# Mutations in a minibinder against ATP synthase subunit delta

## The starting interface

The target is ATP synthase subunit delta from the Bacteroidota/Chlorobiota group, and the starting design is a 64-residue minibinder. All structures are computed, and so is each verdict on whether a mutation strengthens, weakens or maintains binding.

Target sequence: MADGQITRRYAQALYEEARDQGHLSMVDEDVAFLRESLDQAPQLERVLKSPVVPRKKKQGVLDSLVKPRVGALTYRFVELLLSKDREEMLERMLRAYRTLRDRQEGIVEAEVRTAHPLSGEEGARLEEAVGRITGKPNVRLQTEREPDLIGGVVVRVGDTVYDGSVRHQLASLRDRLARRADVAAGAMNTDYPDNGNAGGNEAPADGAGNADTGNASDRHDEGA

Starting design: SIDLDAYDVTIVEEGERMSQEEAERYNPMPLGRSPDGKTLYAFLYRKDNPSLENAEFVAMEPKQ

Predicted complex (target, then binder):
Amino acid sequence: MADGQITRRYAQALYEEARDQGHLSMVDEDVAFLRESLDQAPQLERVLKSPVVPRKKKQGVLDSLVKPRVGALTYRFVELLLSKDREEMLERMLRAYRTLRDRQEGIVEAEVRTAHPLSGEEGARLEEAVGRITGKPNVRLQTEREPDLIGGVVVRVGDTVYDGSVRHQLASLRDRLARRADVAAGAMNTDYPDNGNAGGNEAPADGAGNADTGNASDRHDEGA
Amino acid sequence: SIDLDAYDVTIVEEGERMSQEEAERYNPMPLGRSPDGKTLYAFLYRKDNPSLENAEFVAMEPKQ
């Protein structure tokens, strides 16, 4: 609870300083780089999170692996976390910063869990679907491989979860999105491929009118 | 696994070269590379007492 609030305060402070100095683009790039680096180097994060590694050694690690790859403002902020014994929060702060920036840019982030990687076309279709559901102009997919997930995909947007592990639910989502503004929508809906009644039991009025995220009125059975 | 014998090993905090004999007492845990790719940074765990508390932070450069 309190950690989430502290994390947000640090992210806000980094944003405000980057904005005030005209360095938003550089700090945005630095944050993206650091998030990728921590994701690809779990031992680095393990060292930073360890309470038994002396601060002097953590400083050396940061000076060696982070300092030469980021701008001075970003690095001073990383050093601020270390000076406050909050370096374990680095990954969470970077995430909070990206979320803040996404919100300001009208970007929505969708977490996608699949048993196997999405193709480029599947990813593009999913981005378009999420954009239509949320009304947001830009969508970023964050994919996670979940081998135990049987035959499906789970998509989370904000507080709303779309569980595609049941074929019916995924088909319903696909049909609703196809009816909106897809250039191919007119060709699809007249053939009755797997939706036996016109409009089916999908009652778009519930979904269209009620959800900030497009969730509650979807009746997708996922209970989002 | 990484062969420490193939590297010149320097303790970053102190700037001291670690002898090959002393390096044999450790197992490396790589952390990442310098931007030019020439240096591998690692924590060295003592073989007789493997702990992050006692690990050495080192810069490793291939010999030559």

The binder lays three strands against a largely helical patch. Its L31, F43 and F57 cover a hydrophobic surface around target V47 and V61, while Y41 meets target S64 and L65. In the binder's loops, L52 and E53 touch target V53 and V52, respectively, and E13 forms a salt bridge with target K56.

Every mutation is in the binder. Each design is made from, and compared with, the best one so far, called the baseline.

## Strand 2 and the central patch

Design 1 combines E14T, A23L and R33Y, and is predicted to be advantageous. Positions 14, in a loop, and 23, in the helix, have no steady target contact before or after. On strand 2, Y33 keeps the arginine's backbone hydrogen bond to target R69, while binder Y45 loses its bond to target R46. These contacts do not explain the gain. All three mutations enter the baseline.

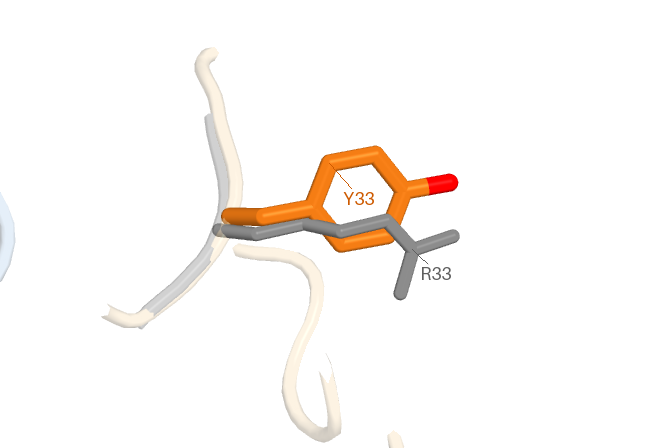
R33Y, with no target residue near enough to draw; in close-ups, old side chains are gray, new ones orange and target residues blue. Dashes in these pictures mark polar contacts in a single prediction; the description keeps to bonds found in a majority of the models.

Design 2, with P30W, G32F and S34D, scores far below the baseline and has no reliable pose. On strand 2, P30 and G32 only graze target Q43 and L65, respectively, and the backbone of loop residue S34 bonds to target R69. Two large rings may crowd the interface or distort the strand, although the aspartate could also contribute.

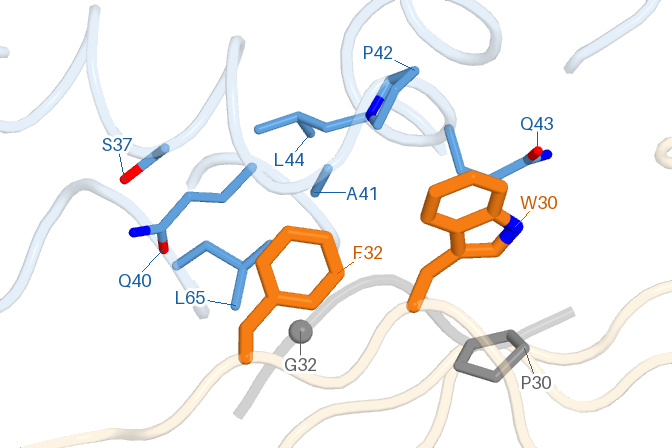
P30W and G32F near target Q43, L44 and L65.

In design 3, E13K, F43Y and E56G together are predicted to be severely damaging, leaving the placement uncertain. E13K puts a positive charge where glutamate paired with target K56. F43Y adds a hydroxyl to a strand 3 ring lying against target V47, V53 and V61. E56 barely reaches target K57, but glycine there could loosen strand 4. Any of these might be responsible.

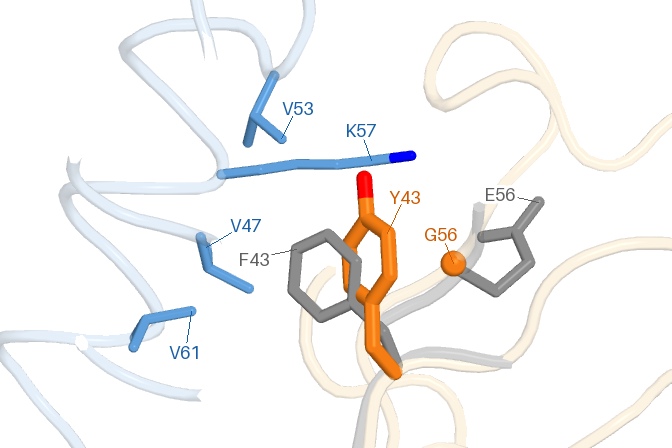
F43Y and E56G laid onto the earlier pose, with target V47, V53, K57 and V61.

Design 4 carries L31N alone and scores far below the baseline. The strand 2 leucine rests against target Q43 and V61, and with asparagine no convincing complex emerges. A polar amide is probably a poor substitute on this largely nonpolar surface.

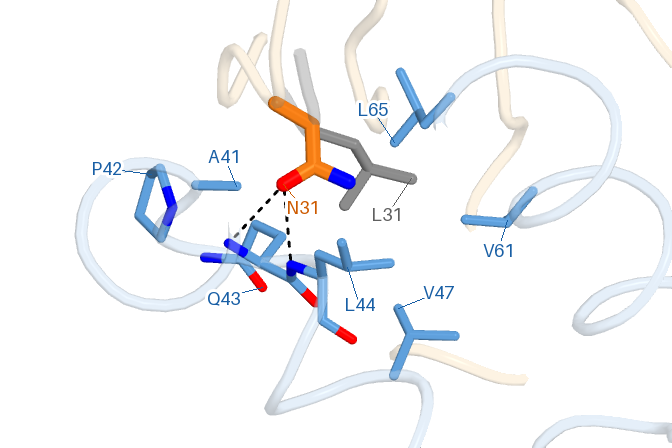
L31N among target Q43, L44, V47, V61 and L65.

## The loops and adjoining strands

For design 5, Y33F, L52I and E53L are predicted to be strongly damaging. Position 33 bonds to target R69 through its backbone, which phenylalanine could also do. The loop mutations alter the branching of the side chain on target V53 and remove the charge beside target V52. A disturbed loop fit is plausible, but no dependable pose is available to show it.

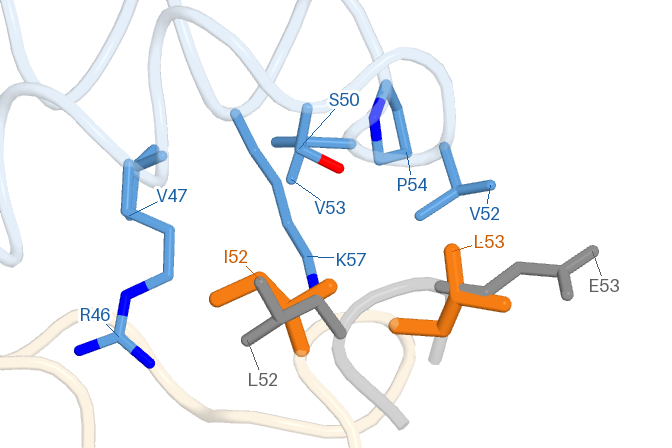
L52I and E53L beside target R46, V47, V52 and V53.

Design 6 introduces E13R, L31A and F43I, and falls far below the baseline, with no well-defined binding mode. Arginine would be expected to repel target K56. The other mutations shrink both side chains that meet at target V61, possibly leaving a gap. Their separate effects are unknown.

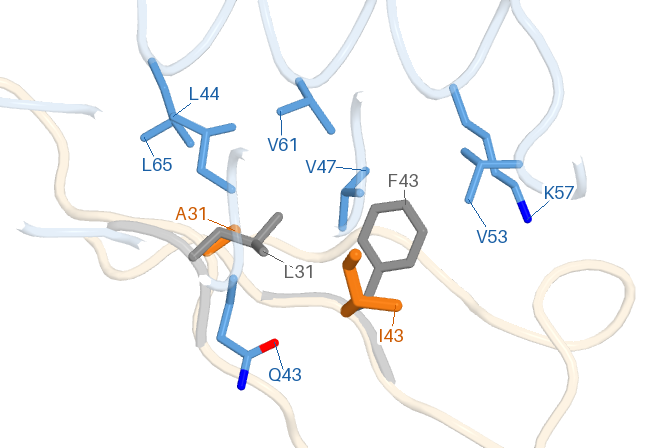
L31A and F43I laid onto the earlier pose, near target Q43, V47, V53 and V61.

Y33V, the only mutation in design 7, is predicted to be tolerated, scoring about level with the baseline. Valine makes the same backbone hydrogen bond to target R69 as tyrosine and arginine, suggesting that the side chain matters little here. The baseline keeps Y33.

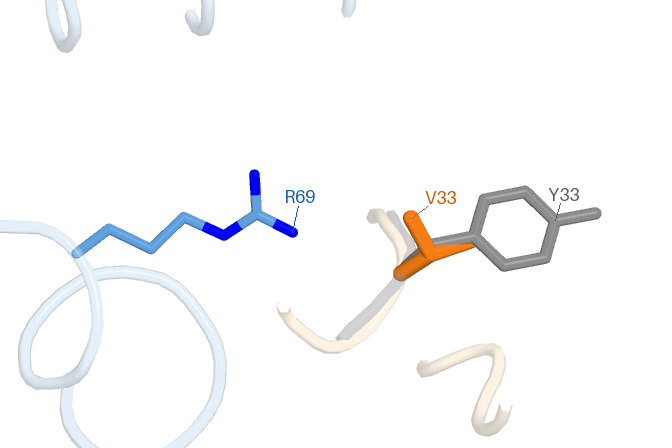
Y33V beside target R69.

Design 8 brings together L52K, E53K and F57M, and scores far below the baseline. Its pose is unresolved. Two lysines replace the loop residues touching target V53 and V52, in a region already positive from target R46 and K57. Methionine also removes the strand 4 ring that covers target G60, V61 and S64. Repulsion and poorer packing could both contribute.

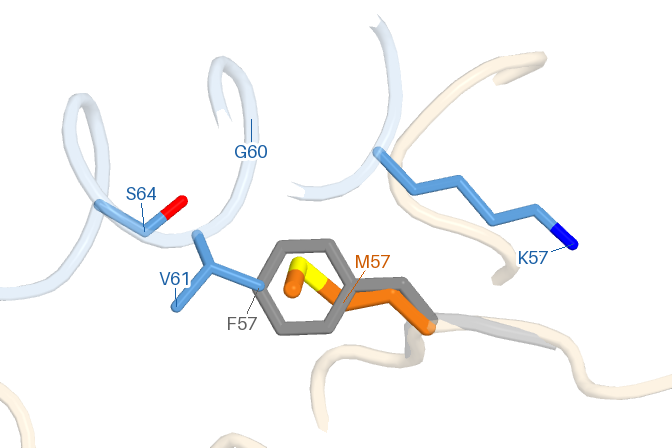
F57M laid onto the earlier pose, facing target K57, G60, V61 and S64.

With E13D, L52W and E53L, design 9 is predicted to suffer a large loss in binding and cannot be placed with confidence. Aspartate keeps the charge but may be too short to reach target K56, and tryptophan may overfill the space by target V53. E53L, beside target V52, is shared with design 5, but neither design isolates it.

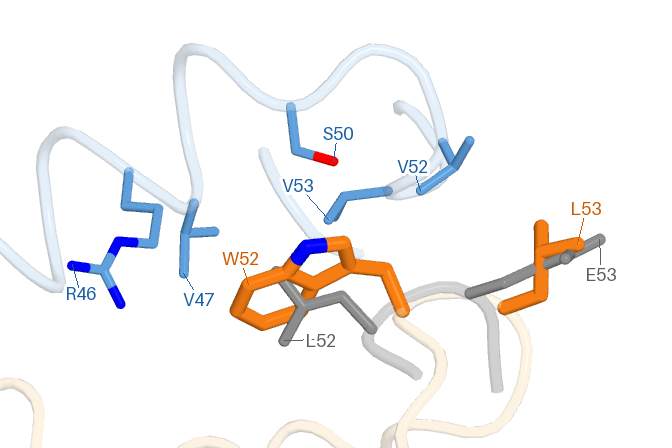
L52W and E53L near target R46, V47, V52 and V53.

## Strands 3 and 4 and the loop between them

Design 10 makes the single mutation F57Y and scores above the baseline. The ring stays against target G60 and V61, and its contact with target S64 now takes the form of a hydrogen bond. Binder F43 also gains contact with target K57. Tyrosine appears to suit a site where a nonpolar surface ends in a polar partner. Y57 is carried forward.

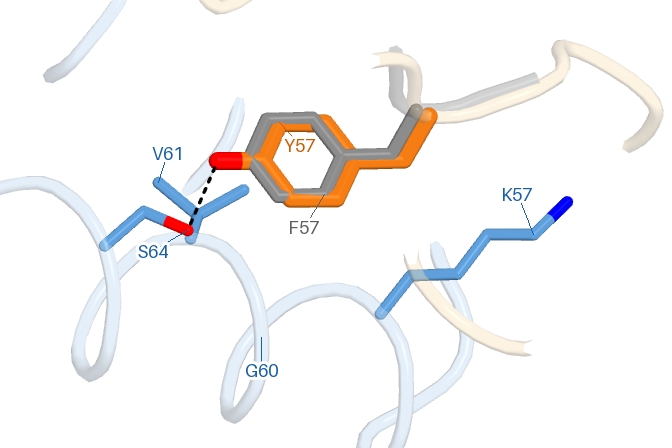
F57Y against target K57, G60, V61 and S64.

In design 11, N54D is predicted to be tolerated, with little change either way. Neither residue at this loop position touches the target steadily, so the added charge has no evident partner. Binder F43 loses its contact with target K57 at no apparent cost. The baseline is unchanged.

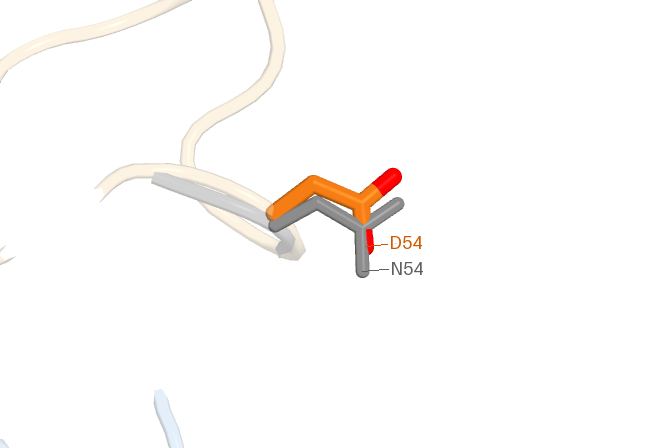
N54D, with no target residue close enough to be shown.

Design 12 combines F43M, Y45T and E61R, and is predicted to be advantageous. M43 keeps the phenylalanine's contacts with target V47 and K57 but gives up target V53 and V61, while binder Y57 now also leans on target K57. Positions 45, on strand 3, and 61, on strand 4, have no steady target contact in either form. Flexible methionine may let its neighbors settle better, though the gain cannot be assigned to one mutation. All three join the baseline.

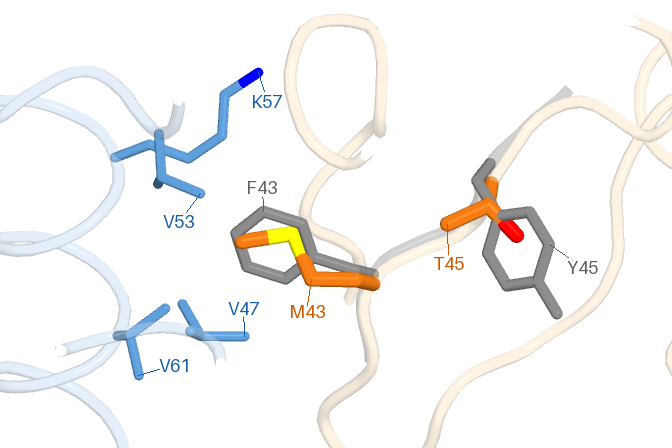
F43M and Y45T, with target V47, V53, K57 and V61.

Design 13, carrying only Y57I, scores far below the baseline. Isoleucine still touches target K57 and V61 but loses target G60 and the hydrogen bond to target S64. Binder M43 shifts from target K57 to V53. A short, branched side chain probably cannot cover the flat surface that glycine leaves on the target helix.

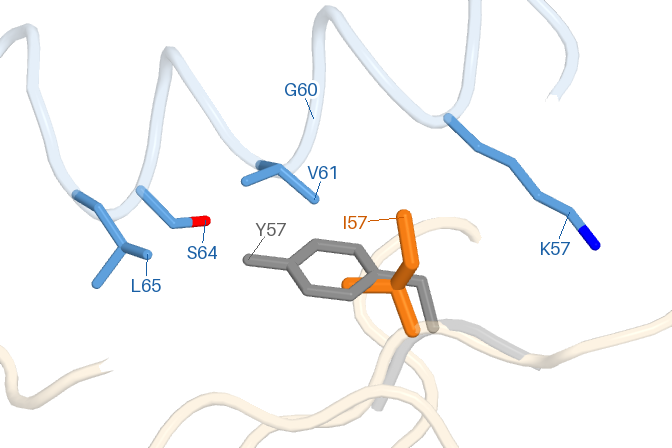
Y57I opposite target K57, G60, V61, S64 and L65.

## The helix face and the rim

In design 14, E13A, P35S and Y57W are predicted to be damaging. Tryptophan retains the tyrosine's contacts, reaches target L65 and adds a hydrogen bond to the backbone of target G60. However, A13 loses the salt bridge to target K56, loop position 35 moves from target P68 to R69, and binder L31 trades target V61 for L44. The missing salt bridge may outweigh the added contacts, but tryptophan's own effect is unknown.

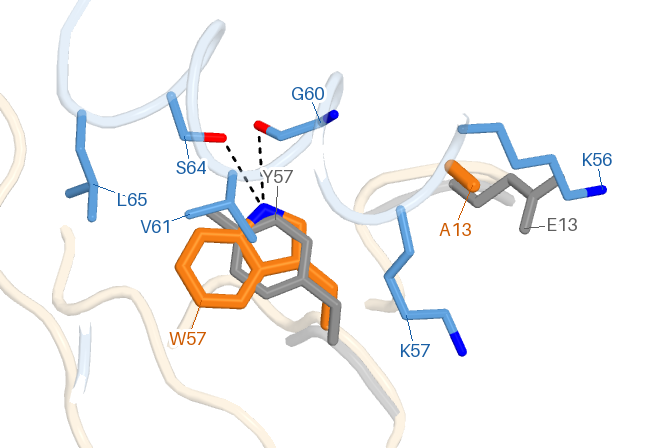
Y57W and E13A, with target K56, K57, G60, S64 and L65.

Design 15, with P35V, A55L and Y57F, scores below the baseline. V35 touches target R69 as well as P68. In the loop before strand 4, L55 rests on target K57 but lacks the alanine's backbone hydrogen bond to it, and F57 cannot hydrogen-bond to target S64. Binder L31 and M43 also lose target V47 and K57, respectively. The lost hydrogen bonds are a plausible cause, consistent with design 10.

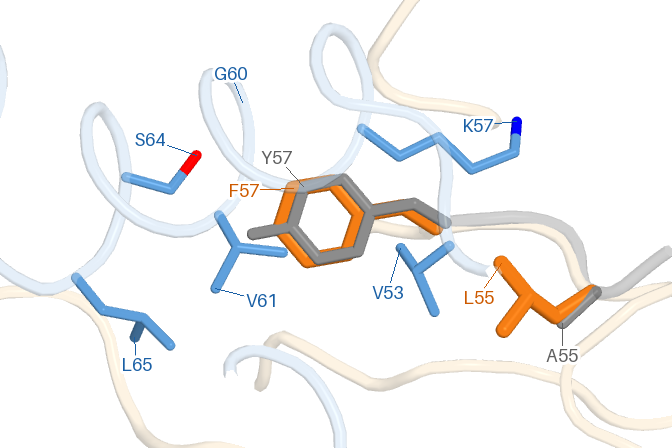
Y57F and A55L near target V53, K57, G60, V61 and S64.

L31F, P35V and L52M, combined in design 16, are predicted to be heavily damaging and yield no trustworthy pose. Phenylalanine may be too bulky where leucine fits against target Q43, V47 and V61. L52M reshapes the loop's contact with target R46, V47 and V53, and P35V removes the proline beside target P68. The cause cannot be narrowed to one mutation.

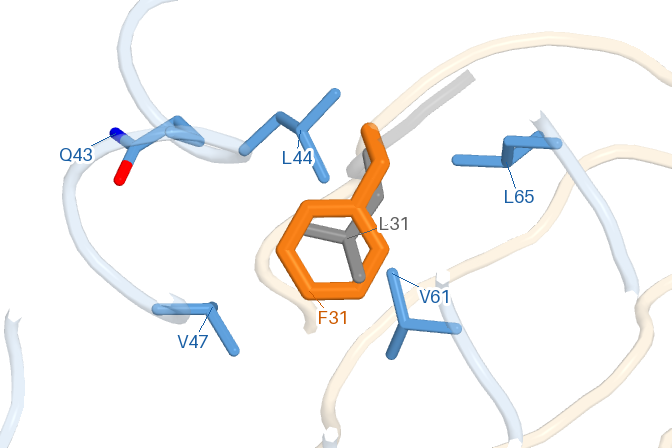
L31F among target Q43, L44, V47, V61 and L65.

## The complete interface

Design 12 is the best overall. It scores far above the starting design, has a confidently predicted interface, and carries E14T, A23L, R33Y, F43M, Y45T, F57Y and E61R.

Final design: SIDLDAYDVTIVETGERMSQEELERYNPMPLGYSPDGKTLYAMLTRKDNPSLENAEYVAMRPKQ

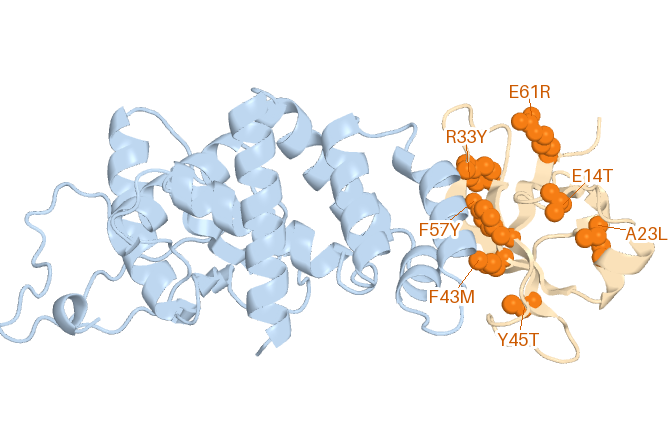
The final complex, with the target pale blue, the binder pale orange and side chains that differ from the start as orange spheres.

The predictions favor nonpolar coverage of target V47, V53 and V61, with polar partners around it. The clearest preferences are leucine at binder position 31 and tyrosine at 57, whose ring covers target G60 while its hydroxyl can bond to target S64. Position 33 bonds to target R69 through its backbone and accepts varied side chains.

On weaker evidence from combined mutations, they favor methionine at binder position 43, leucine at 52, and glutamate at 13 facing target K56. They also support keeping binder P35, E53 and A55 beside target P68, V52 and K57, respectively.

The predictions argue most directly against a polar amide at binder position 31 and a short, branched side chain at 57. Less certainly, they disfavor large rings at 30 through 32 and positive charges at 13, 52 and 53.